Recognition of a DNA-N1-methyladenine dioxygenase by a nanobody

A glutamate on one of the target's helices meets both CDR1 and CDR2 of the starting binder, a 112-residue nanobody. The target is a DNA-N1-methyladenine dioxygenase from Gammaproteobacteria. All structures and binding outcomes here are computed, not measured.

Target sequence: MTNTPKQLGLLGKRTDVLQLPDADIEYRPGFLEHAAAMALFEQLLAETDWRQETVQVYGKSHLTPRLSCWMGDAGLDYQYSNMTMSPTPWSELLQTLKARLESATGDKFNSVLINLYRDGADSNGWHSDDEPELGESPVIASVSLGAVRDFKLRRKNKSGESYSLALEHGSLLMMRGSTQRYWQHQIPKRAHAGPRINLTFRFVY

Starting nanobody: EVQLVESGGGLVQAGGSLRLSCVASGITIEDEYMAWYRQPPGNERDWVATIGKSTIKYADSVKGRFTVSRDNAKNTLYLQMNSLEPEDTATYYCWDLAYDIWGQGTLVTVSS

The two are predicted to dock like this:
């Protein structure tokens, strides 16, 4: 087996289901029309209250290599490092986009994590969205705006191939079923990339 | 069942005015996040203006000349276009974000 990531193939322009074991991943290029997606990107870039979070690695604090904002339903609380975090209230834009996603997919969401990758030096390392508050089979809707970035997938259980998917402007990536149980994903650094906003809609129990 | 139908386009001389209408059926437009876009001949679709419950925004190229509004009683979105220039020539579309629907468009031609 080569260690070179395989580029996942896309079937048709409307939707594709990736053929990976123990994963339920659907990619819809053009979920938002290009001009609409660009307008949303510019509005979010200008108006979001961006913060740069800190994570602890072996007792040392490090800034995450991206900016973020967490929005969600009132009364929704999240435990982080023995602190209770409350989400920012929904903006009109994102609550409307949530409604569109719910109608288009049949899923429900009560929060969105907004990530800004300012350039190619910003990234999100290998992880799964598998916190207990997301339940046993999390449904994750990821809307991409702006620059195209590679999304990489690998299986948790050990060495094997990694897979790559280019997340296009205006696209929707859905992850369901056992995906977060068995797979990790990342947005790797790149030498050159323009800014990208990712909207990750989730249901927090 | 949900439709948006634009009207009010036509030929107008530079410096003139037009008001476009977008009549909605199958949805109630009150508080909807909606927008006007335009597609110049041979070009891609460009954003013009957005209106929501608390949001009103304009592209830089139309600020001060165009006004988006709505009449909830008539279930109609408007675009008032003043001081028209030849570069405003385009097919104008209305769009609803939540329902992801577009109208058929109405052509505006601005002669010099």
């Amino acid at each position: 087996m080569t260690n070179t990531p395989k580029q996942l193939g896309l079937l048709g322009k409307r939707t594709d289901v990736l053929q990976l074991p123990d994963a339920d991943i659907e990619y819809r290029p053009g979920f938002l029309e290009h001009a609409a997606a660009m307008a949303l990107f510019e509005q979010l870039l200008a108006e979001t209250d961006w913060r740069q979070e800190t994570v602890q690695v072996y007792g040392k604090s490090h800034l995450t290599p991206r900016l973020s904002c967490w929005m969600g339903d009132a009364g929704l609380d999240y435990q982080y490092s023995n602190m209770t975090m409350s989400p920012t209230p929904w903006s009109e834009l994102l609550q409307t986009l949530k409604a569109r996603l719910e109608s288009a997919t049949g899923d429900k969401f009560n929060s969105v994590l907004i990530n800004l990758y300012r350039d190619g030096a910003d990234s999100n390392g290998w992880h799964s969205d598998d916190e207990p508050e997301l339940g046993e089979s999390p449904v994750i809707a990821s809307v991409s705006l702006g620059a195209v970035r590679d999304f990489k997938l690998r299986r948790k259980n050990k060495s094997g191939e990694s897979y790559s998917l280019a997340l296009e402007h205006g696209s929707l990536l859905m992850m369901r079923g056992s995906t977060q149980r068995y797979w990790q994903h990342q947005i790797p650094k790149r030498a050159h990339a323009g800014p990208r906003i990712n909207l990750t809609f989730r249901f927090v129990y | 069942e949900v439709q948006l139908v634009e009207s009010g386009g036509g030929l107008v001389q530079a410096g003139g005015s037009l008001r476009l209408s977008c009549v909605a059926s199958g949805i109630t437009i009150e508080d909807e996040y909606m927008a006007w876009y335009r597609q110049p001949p041979g070009n891609e679709r460009d954003w013009v203006a957005t209106i929501g419950k608390s949001t009103i925004k304009y592209a830089d190229s139309v600020k001060g000349r165009f006004t988006v509004s709505r009449d909830n009683a008539k279930n109609t979105l408007y675009l008032q276009m003043n001081s028209l220039e030849p570069e405003d020539t385009a097919t104008y579309y209305c769009w609803d974000l939540a329902y992801d629907i577009w109208g058929q468009g109405t052509l505006v031609t601005v002669s010099s």

Numbering is sequential along each chain, with no antibody scheme applied. The glutamate is target E92, and the mostly helical site around it includes A35, A36, A39, Q43, E47, L93, T96 and R100. Substitutions are always in the binder, and each mutant is built on and compared with the current lead, initially the starting nanobody.

1. S54Q changes a CDR2 serine that hydrogen-bonds to target E92 through both backbone and side chain. Carrying it, the binder is predicted to attach more firmly, and the mutant becomes the current lead. Q54 keeps only the backbone bond, so the hydroxyl appears dispensable, although the contacts do not explain the gain.

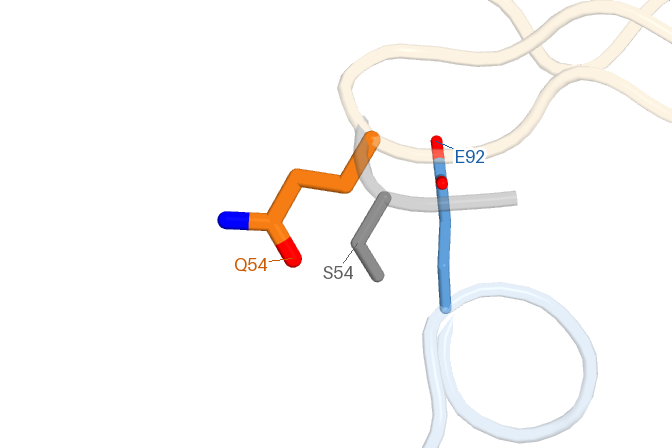
S54Q beside target E92, with the old side chain gray, the new one orange and target residues blue. Only one of the repeated predictions is pictured each time, with dashes for its possible hydrogen bonds; the discussion ignores those that don't recur across predictions.

2. G52T+Y99H alters a CDR2 glycine that grazes target E92 and a CDR3 tyrosine with no lasting target contact. Relative to the current lead, the predicted binding is far worse. No reliable pose emerges. A branched side chain may crowd CDR2, but the two effects cannot be separated.

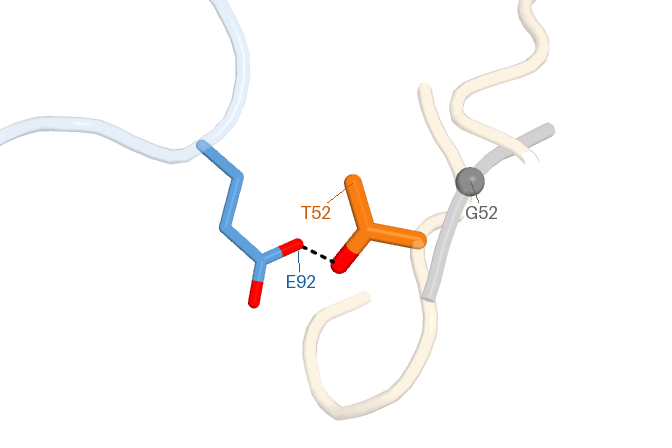
G52T beside target E92.

3. D100E lengthens the CDR3 aspartate that lies against target R100 and forms a salt bridge with it. The variant is computed to be strongly affinity-reducing. The binder has no dependable placement despite keeping its charge, which suggests that the carboxylate's reach matters.

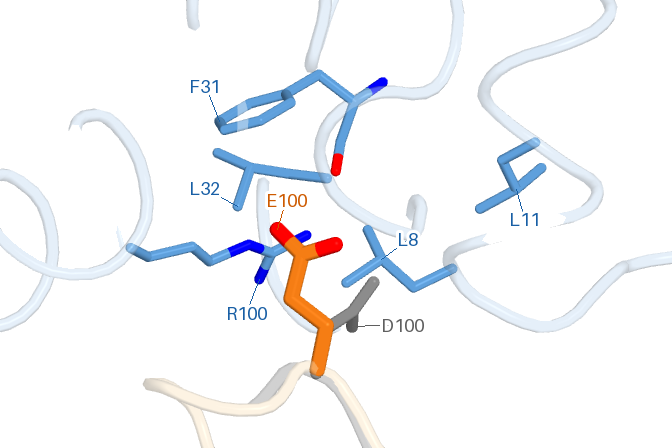
D100E laid onto the earlier pose, with target F31, L32 and R100.

4. D31R+D100M replaces a CDR1 aspartate at the fringe of target E92, along with the aspartate paired with target R100. With both substitutions, the binder is expected to hold much less firmly. No convincing complex results. Methionine cannot form the salt bridge, though the charge reversal in CDR1 may also contribute.

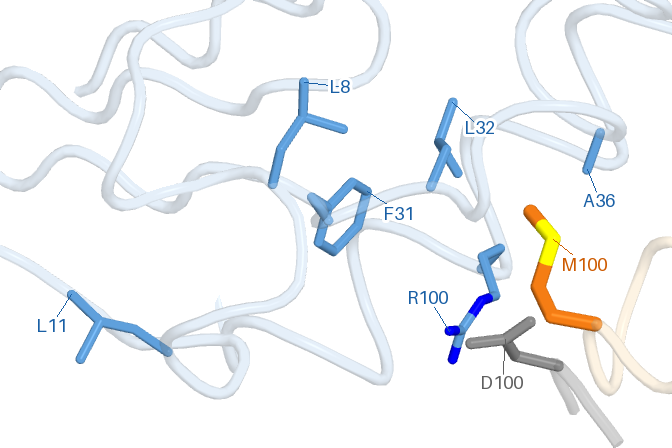
D100M among target F31, L32, A36 and R100.

5. T55H exchanges a CDR2 threonine whose backbone and hydroxyl both hydrogen-bond to target E92. The modelled binding is far worse than the current lead's. The pose becomes uncertain, perhaps because an imidazole ring cannot reproduce threonine's compact shape and hydroxyl position.

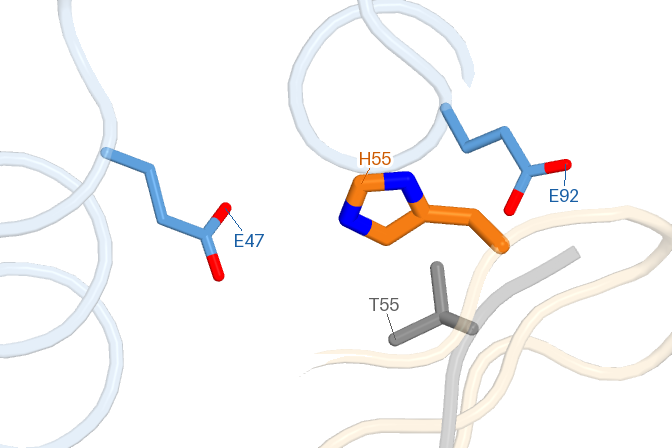
T55H with target E47 and E92.

6. K57R replaces the CDR2 lysine that rests on target Q43 and forms a salt bridge with target E47. This is predicted to be an affinity-enhancing change, and the mutant becomes the current lead. R57 keeps both interactions. Its broad guanidinium group may meet the carboxylate more favorably than lysine's amine does.

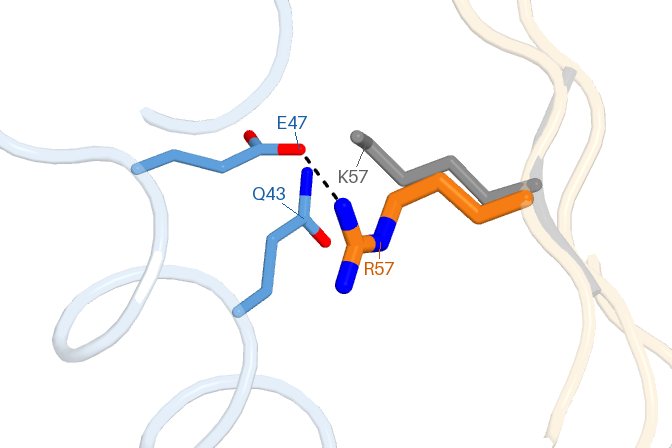
K57R with target Q43 and E47.

7. T55S removes a methyl group from the threonine bonded to target E92. The resulting binder is predicted to attach much less firmly. It finds no reliable pose even though a hydroxyl remains. Threonine's branch may orient that hydroxyl or brace the loop.

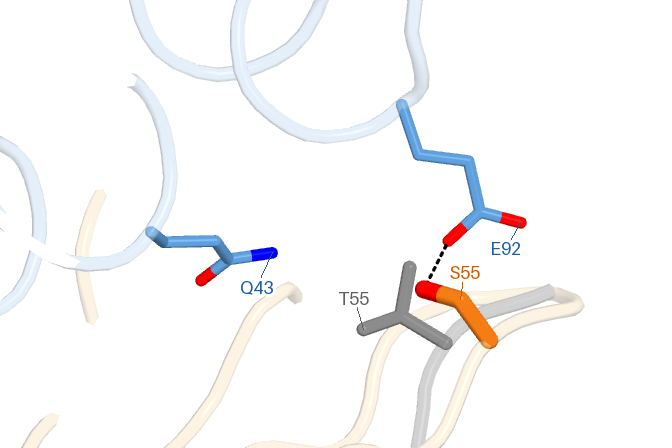
T55S with target Q43 and E92.

8. D31N neutralizes the CDR1 aspartate that only brushes target E92. Against the current lead, the computed binding is far worse. The complex cannot be placed with confidence. So slight a contact does not explain this, and an indirect role in shaping CDR1 is only a possibility.

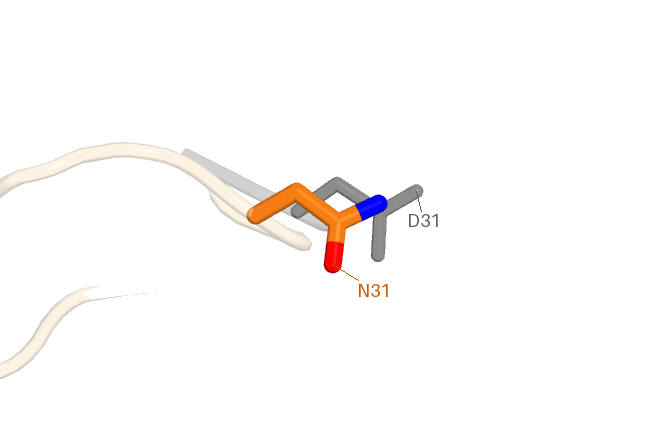
D31N, with no target residue close enough to be drawn.

9. K53R+W95L changes a CDR2 lysine with a backbone hydrogen bond to target E92 and a CDR3 tryptophan that leans on target A36. The pair is predicted to reduce affinity sharply. The binder adopts a different pose, in which R53 forms salt bridges with target D119 and D122 but approaches the like-charged R118, while L95 skims target V57. Losing the broad indole may loosen the original fit.

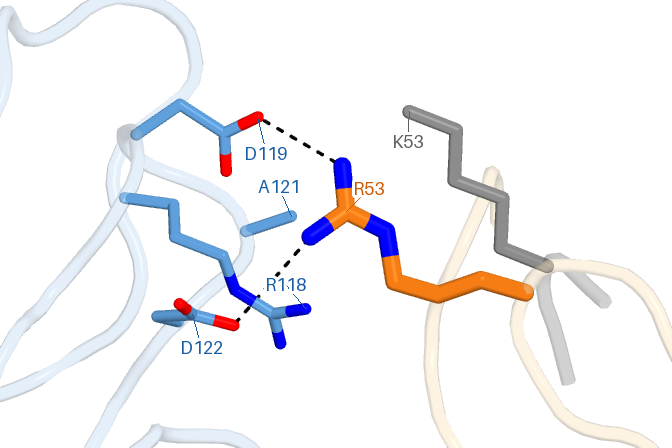
K53R with target R118, D119 and D122, the old binder laid onto the new pose.

10. T55I+R57W replaces the binder's hydroxyl donor to target E92 and its salt-bridge partner for target E47. Carrying both, the binder is expected to attach far less firmly. No credible pose remains. Either loss could be responsible, since two polar partners of target carboxylates give way to largely hydrophobic groups.

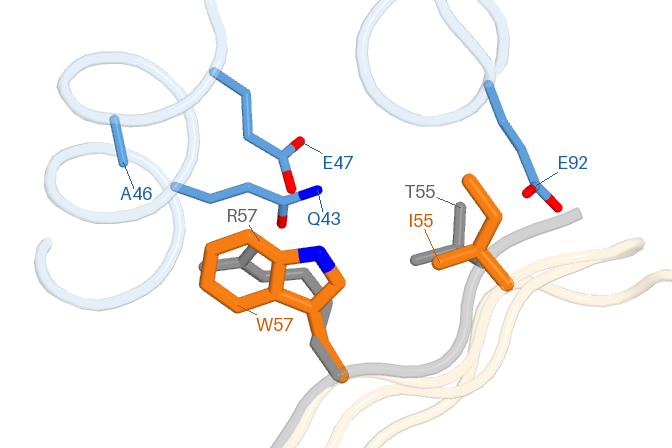
T55I+R57W laid onto the earlier pose, with target Q43, E47 and E92.

11. T55S+A98Y alters the threonine at target E92 and a CDR3 alanine that lightly touches target T96 and R100. The predicted binding is much worse than the current lead's. In a shifted pose, S55 keeps a side-chain hydrogen bond to E92 but loses the backbone one, and Y98 lies against target A99 and R100. T55S is already unfavorable alone, so the tyrosine's own effect is unclear.

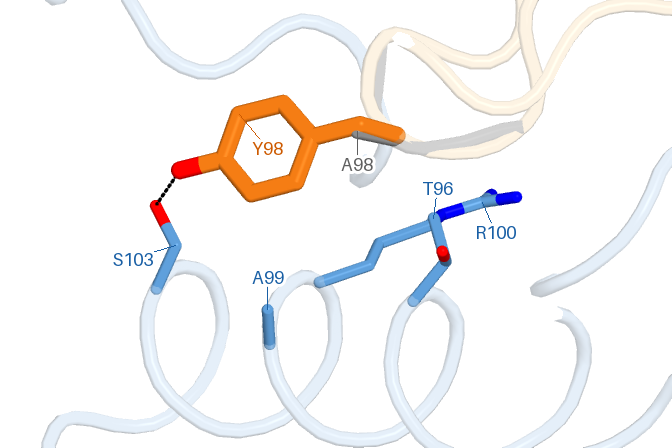
A98Y with target T96, A99 and R100, the old binder laid onto the new pose.

12. Y33E replaces the CDR1 tyrosine that hydrogen-bonds to target Q43 and covers target E92, L93 and T96. The variant is modelled as strongly affinity-reducing. It has no trustworthy pose. Glutamate gives up the aromatic surface and would bring negative charge near E92, and both plausibly hurt.

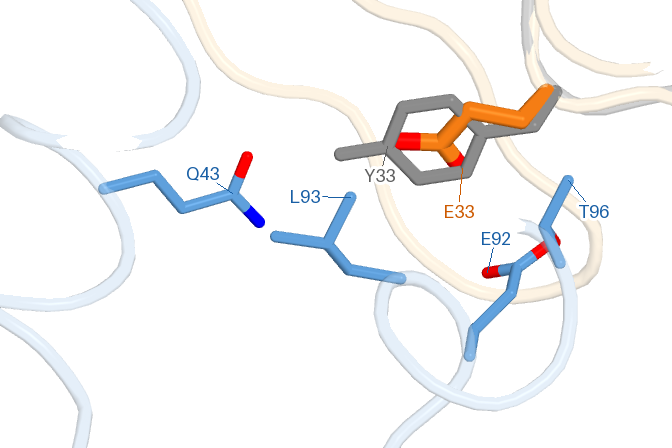
Y33E laid onto the earlier pose, with target Q43, E92, L93 and T96.

13. T55P puts proline in place of the threonine whose backbone and side chain engage target E92. The binder is predicted to hold much less firmly. Its placement is unresolved. Proline has neither a hydroxyl nor a backbone NH to offer, and it may also distort the loop.

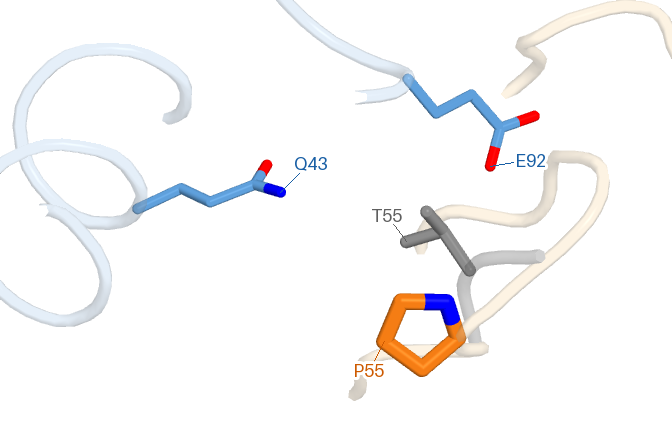
T55P laid onto the earlier pose, with target Q43 and E92.

14. I29L+A98I changes a CDR1 isoleucine with no persistent target contact and the CDR3 alanine at the edge of target T96 and R100. Relative to the current lead, this mutant is predicted to bind better, and it takes over as lead. L29 still makes no steady contact, while I98 settles against T96. Added nonpolar contact is a likely reason, though neither substitution is tested alone.

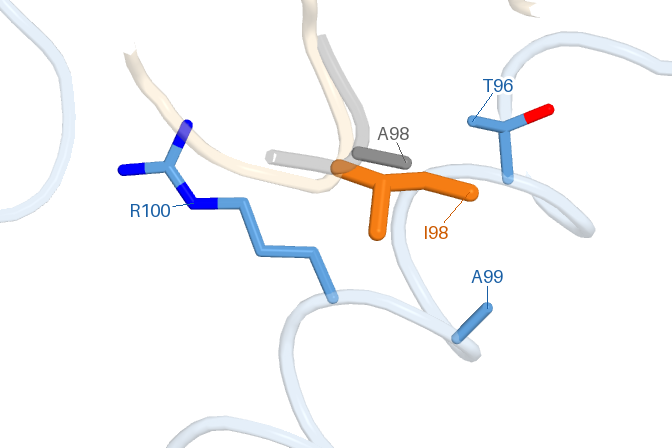
A98I with target T96, A99 and R100.

15. K53R, by itself, changes the lysine with a backbone hydrogen bond to target E92. It is computed to be roughly affinity-neutral, and the current lead stays. R53 preserves the bond, as suits a backbone interaction. This suggests that the loss in mutant 9 comes from W95L or from the combination, although the lead has changed since.

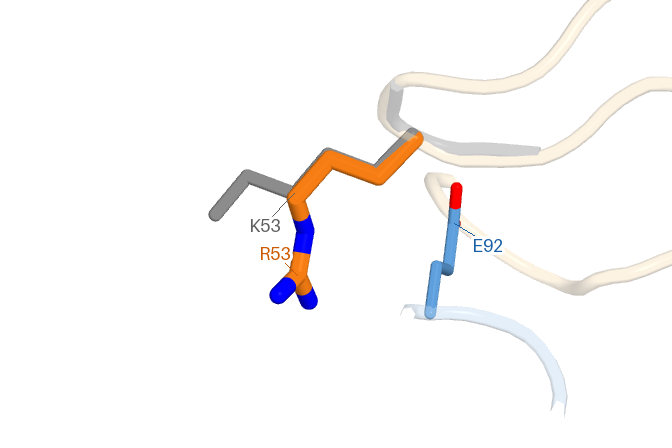
K53R beside target E92.

16. R57Y+D100T replaces the aspartate paired with target R100 and the arginine paired with target E47, which in the current lead also hydrogen-bonds to target Q43. With these substitutions, the binder is expected to attach far less firmly. No reliable complex is found. Neither new side chain can form a salt bridge, a plausible cause that cannot be divided between them.

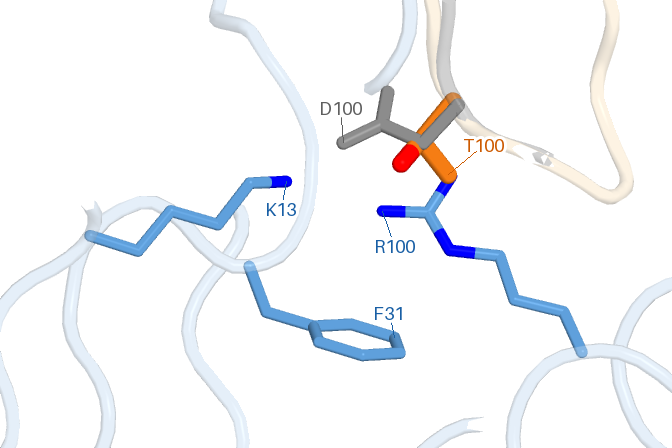
D100T laid onto the earlier pose, with target K13, F31 and R100.

17. G52V adds a branched side chain to the glycine in marginal contact with target E92. The modelled binding is far worse than the current lead's. As with the mutant containing G52T, the pose is uncertain. CDR2 may need glycine's small size or backbone freedom here.

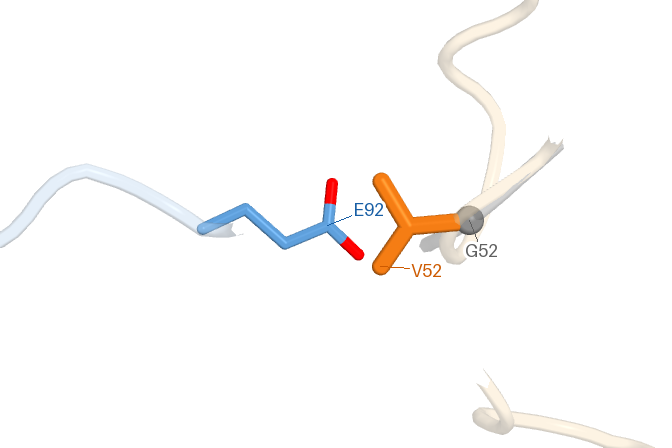
G52V laid onto the earlier pose, beside target E92.

18. D100N converts the aspartate paired with target R100 into its amide. The change is predicted to reduce affinity greatly. N100 still rests against R100, but the salt bridge is gone. Because the shape is nearly unchanged, the lost charge is the likely cause.

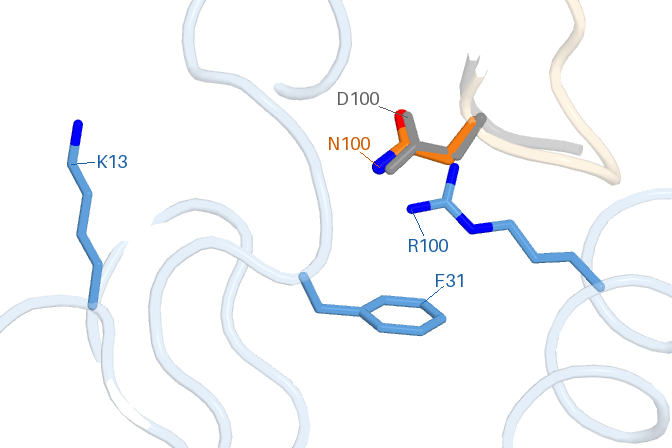
D100N with target K13, F31 and R100.

The best design overall is mutant 14, which carries I29L+S54Q+K57R+A98I. It is predicted to bind far better than the starting nanobody, and its interface is modelled with confidence.

Final nanobody: EVQLVESGGGLVQAGGSLRLSCVASGITLEDEYMAWYRQPPGNERDWVATIGKQTIRYADSVKGRFTVSRDNAKNTLYLQMNSLEPEDTATYYCWDLIYDIWGQGTLVTVSS

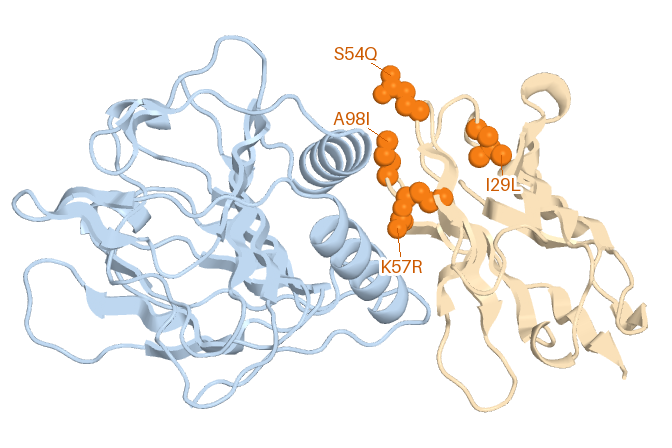
The final complex, with the target pale blue, the binder pale orange and side chains that differ from the start as orange spheres.

For this target, the predictions favor a binder that surrounds E92 with backbone hydrogen bonds from CDR2 positions 53 to 55. Binder position 55 calls for threonine, apparently for both its hydroxyl and its branch. Position 53 accepts lysine or arginine, and position 54 prefers glutamine to serine. Salt bridges flank this center, with arginine favored at binder 57 opposite target E47 and aspartate at binder 100 opposite target R100.

Packing completes the modelled interface. Binder Y33 spans target Q43, E92, L93 and T96, while binder L97 and I98 lie against T96. Binder Y37, R45, W47 and W95 cover the patch formed by target A35, A36 and A39, though only W95 is varied, and never alone.

The predictions argue against branched residues in place of binder G52, an acid in place of Y33, neutralizing D31, and lengthening or neutralizing D100. Even changes as conservative as T55S and D100E are computed to be costly at this site.